# Reshaping a minibinder for a cellulose binding domain-containing protein

The binder covers a face of the target built mostly from beta strands, where small side chains lie among tryptophans, arginines and uncharged polar groups. The target is a cellulose binding domain-containing protein from Actinoplanes, possibly one domain of it.

Target sequence: MAEKTSASRPAAPKDNFSVTVGLAASWEEGYVGAVRVRNTGRAAASWTVTVSHSGQDNLRLLGTWNARGSQRGDTLTFTGGTLAPGASVTFGYQVSKAGRGNARPSGCSVVGGRCVVS

Starting binder, 74 residues: QRIEEFNNGVYVYEFFIEDDDGNEYEVTLIMIEQKDDDGNPKYRFLVLIVDEDDDMYFYELDEDEYEEILKLIQ

The two are predicted to dock like this:
Amino acid sequence: MAEKTSASRPAAPKDNFSVTVGLAASWEEGYVGAVRVRNTGRAAASWTVTVSHSGQDNLRLLGTWNARGSQRGDTLTFTGGTLAPGASVTFGYQVSKAGRGNARPSGCSVVGGRCVVS
Amino acid sequence: QRIEEFNNGVYVYEFFIEDDDGNEYEVTLIMIEQKDDDGNPKYRFLVLIVDEDDDMYFYELDEDEYEEILKLIQ
């Protein structure tokens, strides 16, 4: 008899995501963004991307595709389903605003990864 | 092929294409409803292309180009 007690495997590395937020179109009263999300980790995982704005009047998330979106103030949060390792998804959204100035994303983040606004 | 429409004047169609070398591209065809300076409806047409390196490319189309692409995915 030689059975070693199987210890719990160490947790898989945390999820890694690479996210790019792009500006598909912009006009005085809003913009359309497109976002590419890649799972660069070794485990399948769902993802959460946050897009921030500064200096925007009455920003409103109007709709999304390929993601669920929500808003708190000038911050938009998008969630999506499970991505396999190496897999990617593109999602998009539309924003309206009031007041002067151009609406555009000022920053972004992703849980367990790196997000850039390009 | 995936066809998607959402409210507030943005319409989206998604599909994949493959070039002669076997490279795959994700294509998103976008129509955005806006208003011109006189308040009349006007439309912008865009295509988003994503390559295998996850690079995004945006191109504006004229209406004829948009309609031609739309015919190909119907």

All structures and binding effects here come from computation, not experiment. Each design is compared with the baseline, the best design so far, and its changes carry forward only if it becomes the new baseline. Target residues are labelled as such; all others belong to the binder.

## V12D and L48K

Problem: What happens when V12D and L48K put charges on two strands?

Solution: Predicted binding is far weaker. Val12 rests against target Trp65 in the baseline, and Leu48 grazes target Ala34 and Thr90. The variant cannot be placed reliably, so the cost of burying charges is only a plausible explanation.

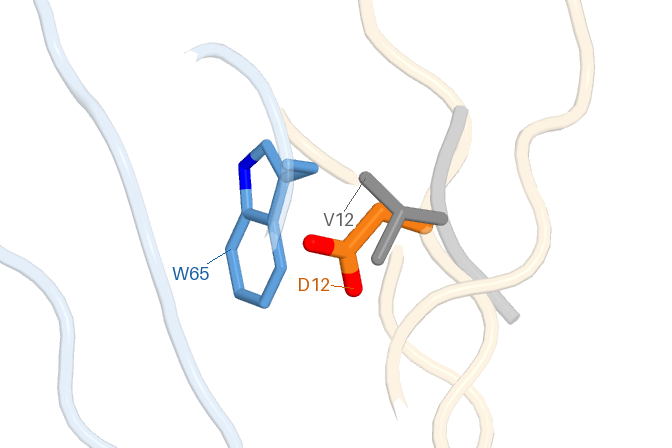
V12D beside target Trp65, overlaid on the earlier pose, with the old side chain gray, the new orange and the target blue. These views use one predicted model apiece and draw its polar contacts as dashes; the text goes by what most predictions agree on, which may be fewer bonds.

## Q1S, E5Y and V10L

Problem: How do Q1S, E5Y and V10L affect binding?

Solution: Predicted affinity rises, making this the baseline. Glu5 has no lasting contact, whereas Tyr5 lies against target Trp65 and hydrogen-bonds to target Asn66. Position 10 moves from target Gln94 to the same tryptophan, while position 1 stays unengaged. Covering that ring probably outweighs the contacts lost by Arg2, Glu4 and Phe6.

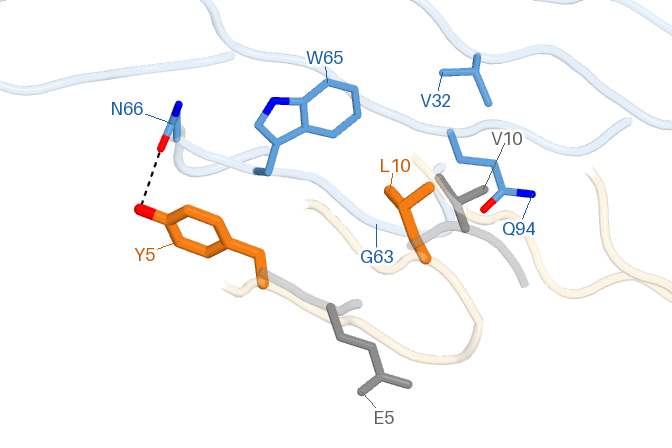
V10L and E5Y with target Trp65, Asn66 and Gln94.

## E26L and F58L

Problem: What follows from two leucines, E26L and F58L?

Solution: The pair is predicted to be harmful. Leu26 cannot reproduce Glu26's salt bridge to target Arg36 or its hydrogen bond to target Thr90. Phe58 covers target Gly22, Leu23, Ala24 and Ala34, but Leu58 reaches only target Ala24. Either loss could matter.

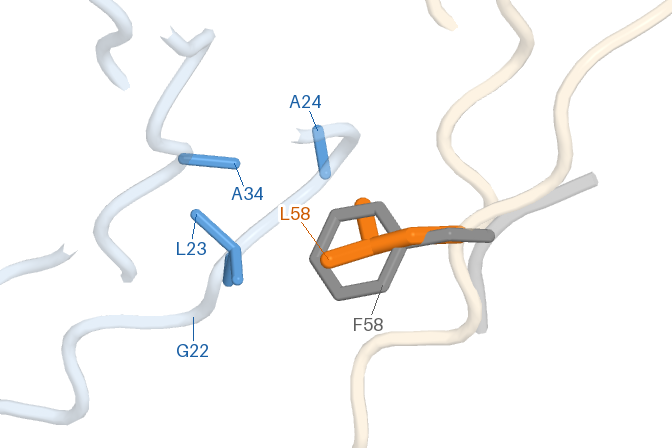
F58L with target Gly22, Leu23, Ala24 and Ala34.

## L46F and F58A

Problem: What if L46F adds a ring while F58A removes one?

Solution: The exchange is predicted to be tolerated. Phe46 meets target Ala25 as leucine does, while Ala58 gives up most of Phe58's packing. That ring appears dispensable, although new contacts from Ile3 and Tyr5 may compensate.

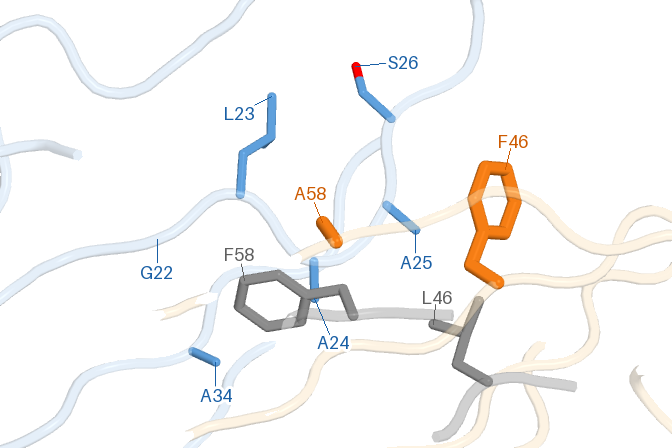
F58A and L46F with target Leu23, Ala24 and Ala25.

## E26P and F58M

Problem: How does the binder fare with E26P and F58M?

Solution: Predicted affinity falls. Met58 retains most of the ring's contacts, but Pro26 loses the bonds to target Arg36 and Thr90. Proline also suits strands poorly, so position 26 is the likelier cause.

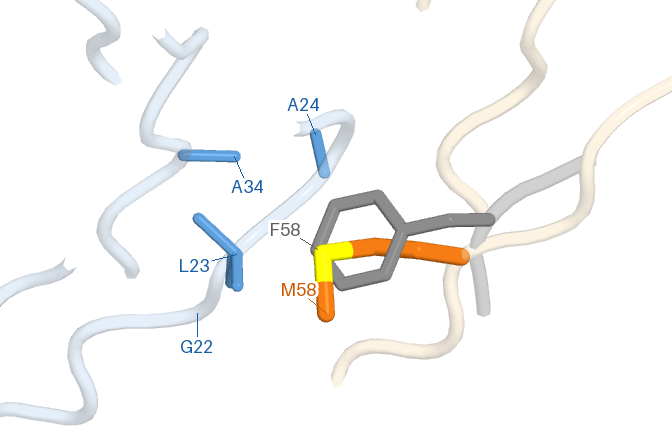
F58M with target Gly22, Leu23 and Ala24.

## N7L, L48V and D62T

Problem: What do N7L, L48V and D62T do together?

Solution: They are predicted to be harmless. Leu7 and Val48 turn glancing contacts into packing against target Thr64 and Ala34, respectively, and position 62 remains unengaged. Extra contact need not bring a gain.

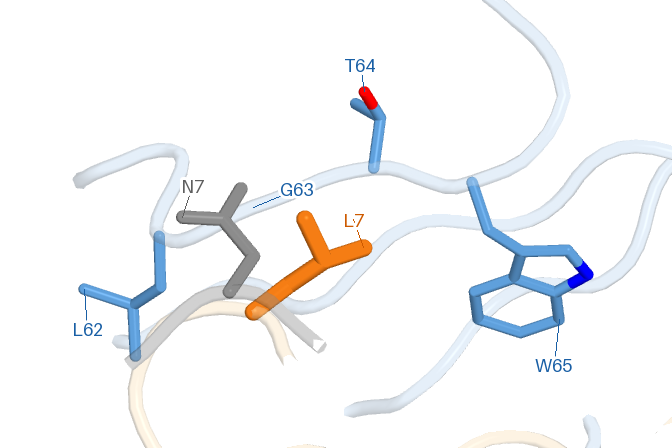
N7L with target Leu62, Gly63 and Thr64.

## L10D, E26W and L48F

Problem: How do an acid and two aromatics, L10D, E26W and L48F, fare?

Solution: They are predicted to be very damaging. Asp10 loses leucine's contact with target Trp65, and Trp26 forfeits the bonds to target Arg36 and Thr90. Phe48 touches more of the target than leucine does, but the binder shifts, perhaps to accommodate its bulk.

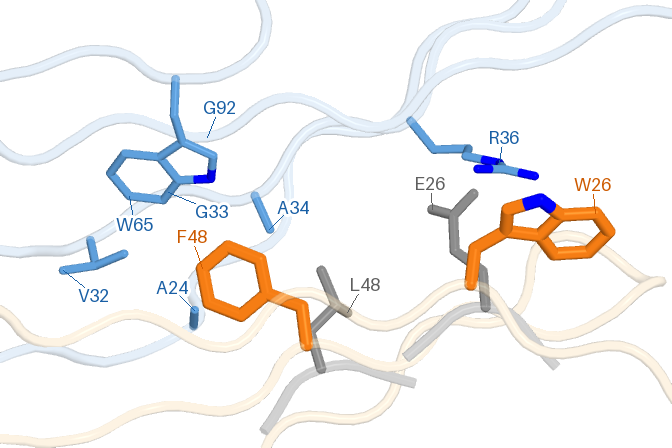
L48F and E26W with target Ala34, Arg36 and Trp65.

## E14I, I32Y and D54W

Problem: What is the effect of E14I, I32Y and D54W?

Solution: Predicted affinity falls sharply. Trp54 still touches target Arg36 but lacks Asp54's salt bridges to target Arg36 and Arg38. Ile14 trades a hydrogen bond to target Asn66 for packing against target Trp65, and Tyr32 keeps target Trp27 but loses target Val32. Losing polar partners for the arginines plausibly contributes.

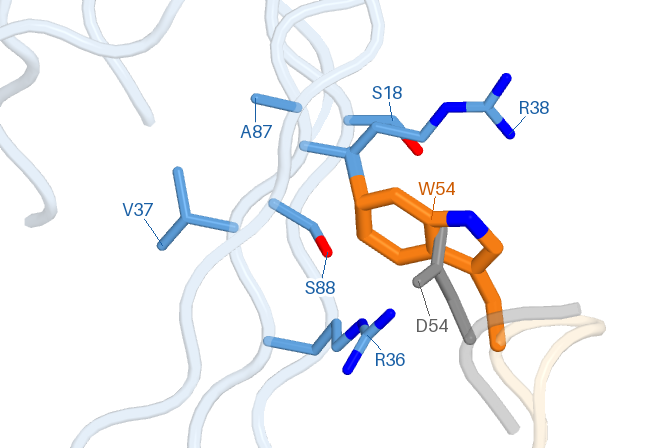
D54W with target Arg36, Arg38 and Ser88.

## L10K, I30A and L48E

Problem: Where do L10K, I30A and L48E lead?

Solution: Predicted binding is much weaker. Positions 10 and 30 both let go of target Trp65, with Lys10 turning to target Gln94. Glu48, like leucine, only skims target Ala34 and Thr90. Uncovering the tryptophan and placing an unpaired charge nearby may both be costly.

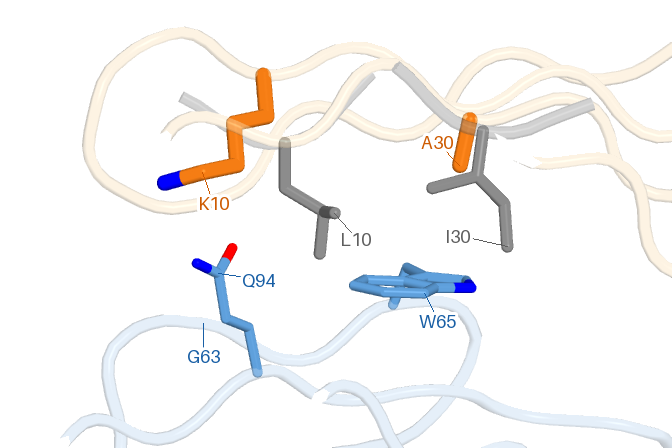
L10K and I30A with target Trp65 and Gln94.

## G9A, R44F and L46I

Problem: Do G9A, R44F and L46I alter binding?

Solution: Predicted affinity holds steady. Ile46 preserves the contact with target Ala25, Ala9 merely brushes target Gln94, and Phe44 loses only Arg44's faint contacts. Little changes at the interface.

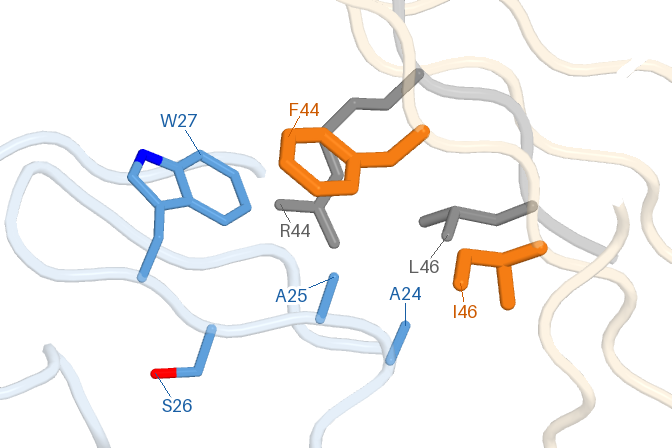
L46I and R44F with target Ala25, Ser26 and Trp27.

## E26Q, L46I and D54H

Problem: What if E26Q and D54H replace two acids, alongside L46I?

Solution: The set is predicted to be tolerated. The salt bridges disappear, but Gln26 hydrogen-bonds to target Arg36 and Thr90, and His54 to target Arg36 and Arg38. Ile46 still meets target Ala25. Suitable hydrogen bonds can apparently stand in for charge here.

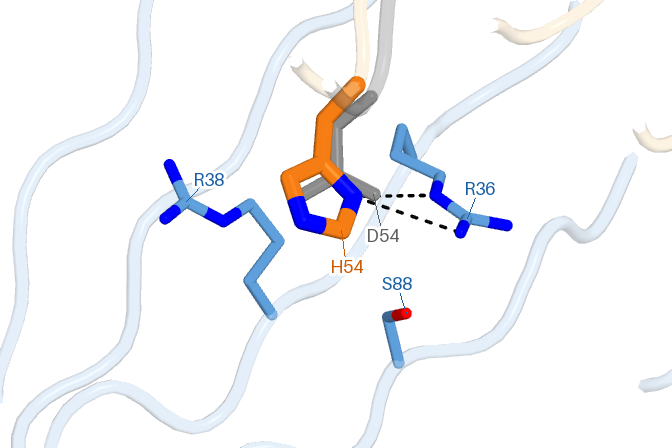
D54H with target Arg36, Arg38 and Ser88.

## E14N, E26D and T28M

Problem: How does binding respond to E14N, E26D and T28M?

Solution: Predicted binding is stronger, and this becomes the baseline. Where Thr28 touches only target Trp65, Met28 also reaches target Ala34 and Phe91. Asp26 keeps glutamate's bonds and adds packing against target Thr90. Asn14 exchanges the hydrogen bond to target Asn66 for contact with target Trp65. Fuller packing with the salt bridge intact may explain the gain, though no change is isolated.

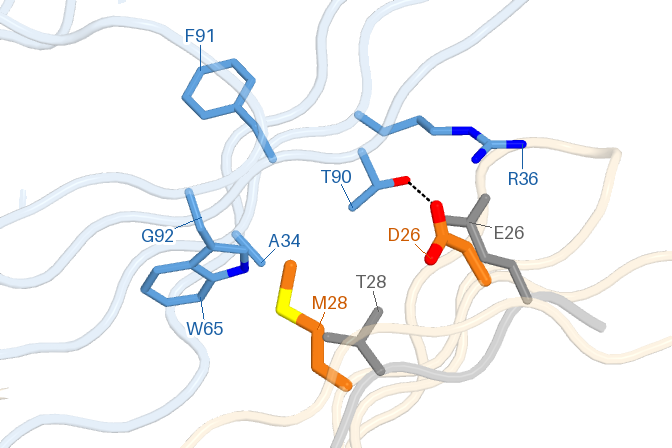
T28M and E26D with target Ala34, Arg36, Trp65, Thr90 and Phe91.

## N7L, L46A and V50Y

Problem: What comes of N7L, L46A and V50Y?

Solution: The combination is predicted to be very harmful. Leu7 loses the hydrogen bonds that Asn7 now makes to target Leu62 and Gln94, and Ala46 loses a slight touch on target Ala24. Tyr50 extends beyond target Arg36 to target Ala34 and Thr90. The binder shifts and Ile3 and Tyr5 lose contacts, possibly because tyrosine needs more room.

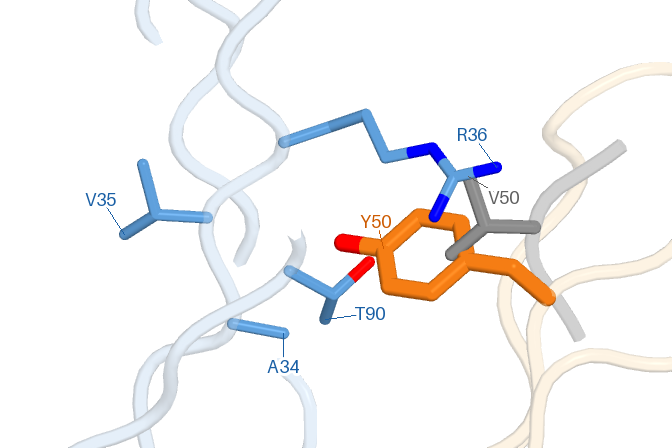
V50Y with target Ala34, Arg36 and Thr90.

## L10K and Q34K

Problem: What do two lysines, L10K and Q34K, bring?

Solution: Predicted affinity falls. Lys34 replaces a faint contact with target Trp27 by a salt bridge to target Glu29. However, Lys10 abandons Leu10's contacts with target Val32, Trp65 and Gln94, and the binder moves. Position 10 again seems to prefer a nonpolar side chain.

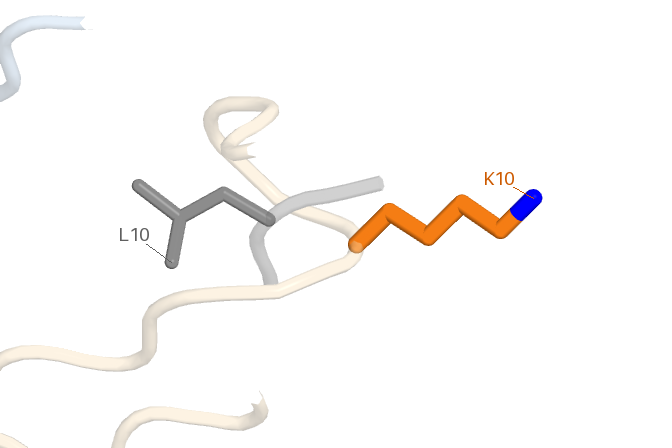
L10K, with the old binder overlaid on the new pose.

## L46W, V50Y and M56S

Problem: What happens when L46W, V50Y and M56S redistribute bulk?

Solution: Weaker binding is predicted. Trp46 gains target Ala25 and Trp27, and Tyr50 adds packing and a hydrogen bond to the backbone of target Ala34. Ser56, though, loses Met56's hold on target Thr20, Ala34, Val35 and Arg36, which may outweigh those additions.

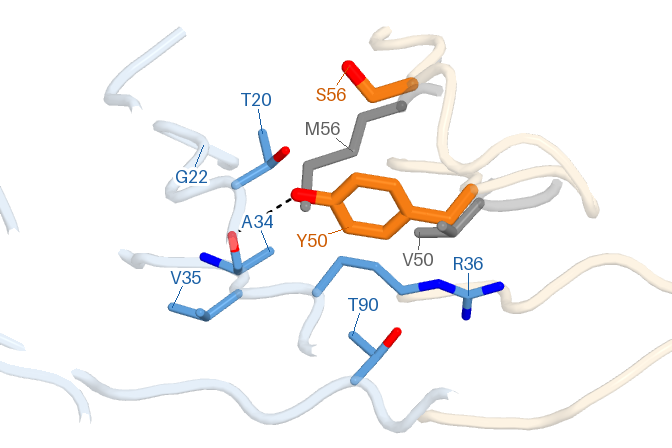
V50Y and M56S with target Thr20, Ala34 and Arg36.

## D26L, E52A and M56V

Problem: How do three nonpolar replacements, D26L, E52A and M56V, perform?

Solution: Predicted affinity falls steeply. No dependable pose emerges, so the new contacts are unknown. In the baseline, Asp26 and Met56 engage target Arg36, and Glu52's backbone bonds to target Arg38. Disrupting this arginine patch is a reasonable suspicion.

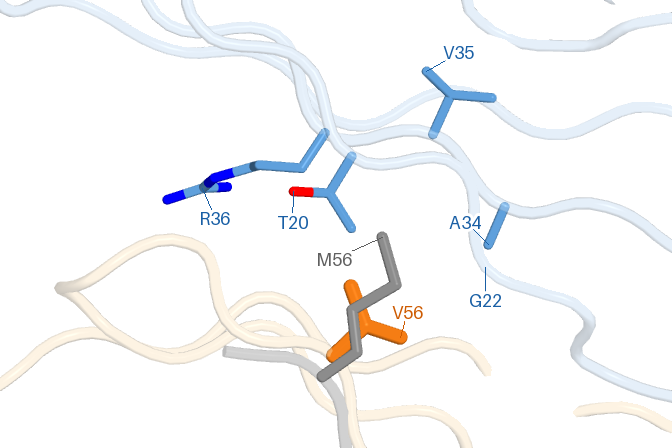
M56V overlaid on the earlier pose, with target Thr20, Ala34 and Arg36.

## I3P, D54Q and M56Q

Problem: What results from I3P, D54Q and M56Q?

Solution: These are predicted to be severely damaging. They put at risk Ile3's packing against target Trp65 and Asn66, Asp54's salt bridges and Met56's nonpolar contacts. The variant's placement is too uncertain to show which matters most.

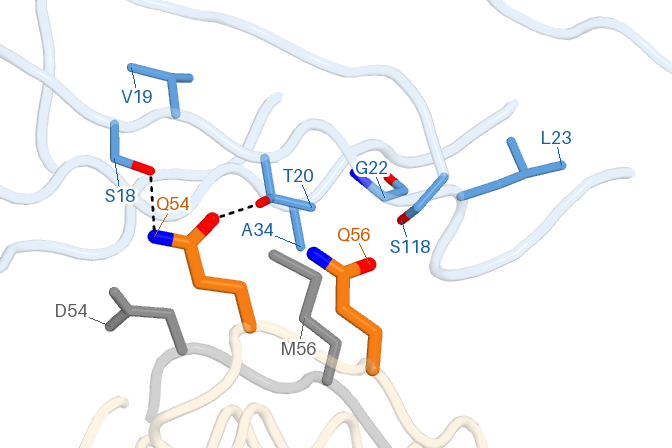
M56Q and D54Q with target Thr20, Gly22 and Ala34.

## R2V and F58N

Problem: What effect do R2V and F58N have?

Solution: The pair is predicted to be advantageous and joins the baseline. Position 2 has no lasting target contact either way. Asn58 replaces the ring's packing with a hydrogen bond to the backbone of target Leu23. Satisfying that backbone group may help, as may new hydrogen bonds from Asn14 and Arg44, but an indirect effect of Val2 cannot be excluded.

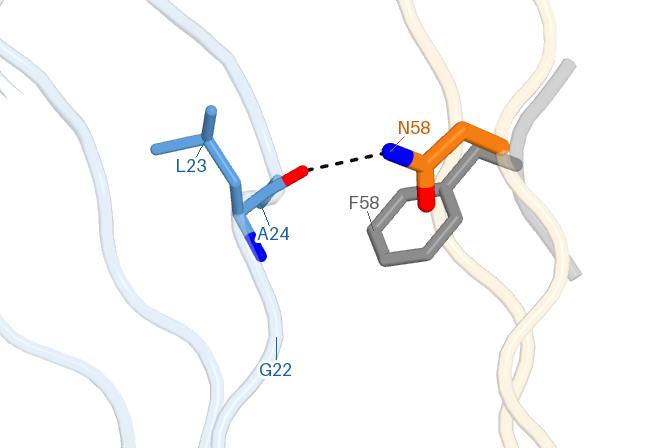
F58N with target Gly22, Leu23 and Ala24.

## I30L, I32Q and D51N

Problem: How do I30L, I32Q and D51N compare with the baseline?

Solution: Predicted binding is essentially unchanged. Leu30 firms up a light contact with target Ala24 and adds target Val32. Gln32 still meets target Trp27, and position 51 bonds to target Arg36 through its own backbone, which may explain why its side chain can vary.

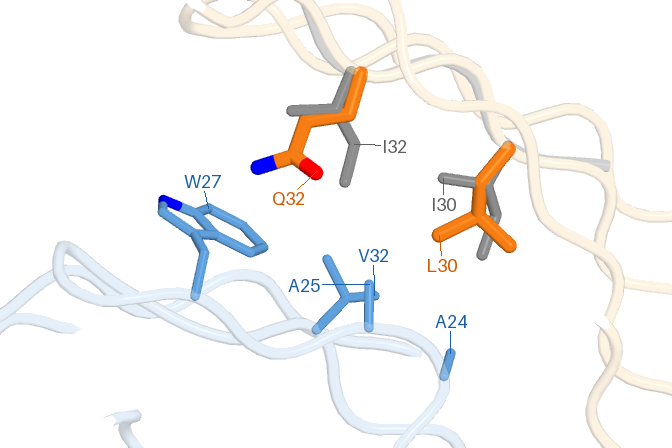
I30L and I32Q with target Ala24, Trp27 and Val32.

## What this target wants

The best design carries Q1S, R2V, E5Y, V10L, E14N, E26D, T28M and F58N. Its predicted binding is far stronger than the starting binder's, and its interface is modelled with confidence.

Final sequence: SVIEYFNNGLYVYNFFIEDDDGNEYDVMLIMIEQKDDDGNPKYRFLVLIVDEDDDMYNYELDEDEYEEILKLIQ

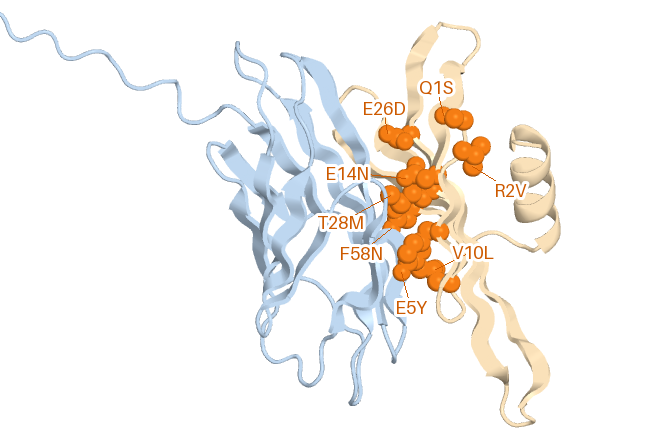
The final complex, with the target pale blue, the binder pale orange and side chains that differ from the start as orange spheres.

The predictions favor largely nonpolar cover on and around target Trp65: an aromatic at position 5, aliphatic side chains at 3, 10 and 12, and methionine at 28, with Asn14 adding a hydrogen bond. Around target Arg36 and Arg38, they favor acids at 26 and 54, although Gln26 and His54 together are tolerated, backed by methionine at 56 and compact valine at 50. Position 58 needs no ring, and an asparagine that bonds to the target backbone suits it.

The predictions disfavor charges at 10, 12 and 48, nonpolar replacements at 26, large aromatics at 48, 50 and 54, and shorter or polar residues at 56. Every design combines changes, so these preferences are inferences from patterns, not isolated effects.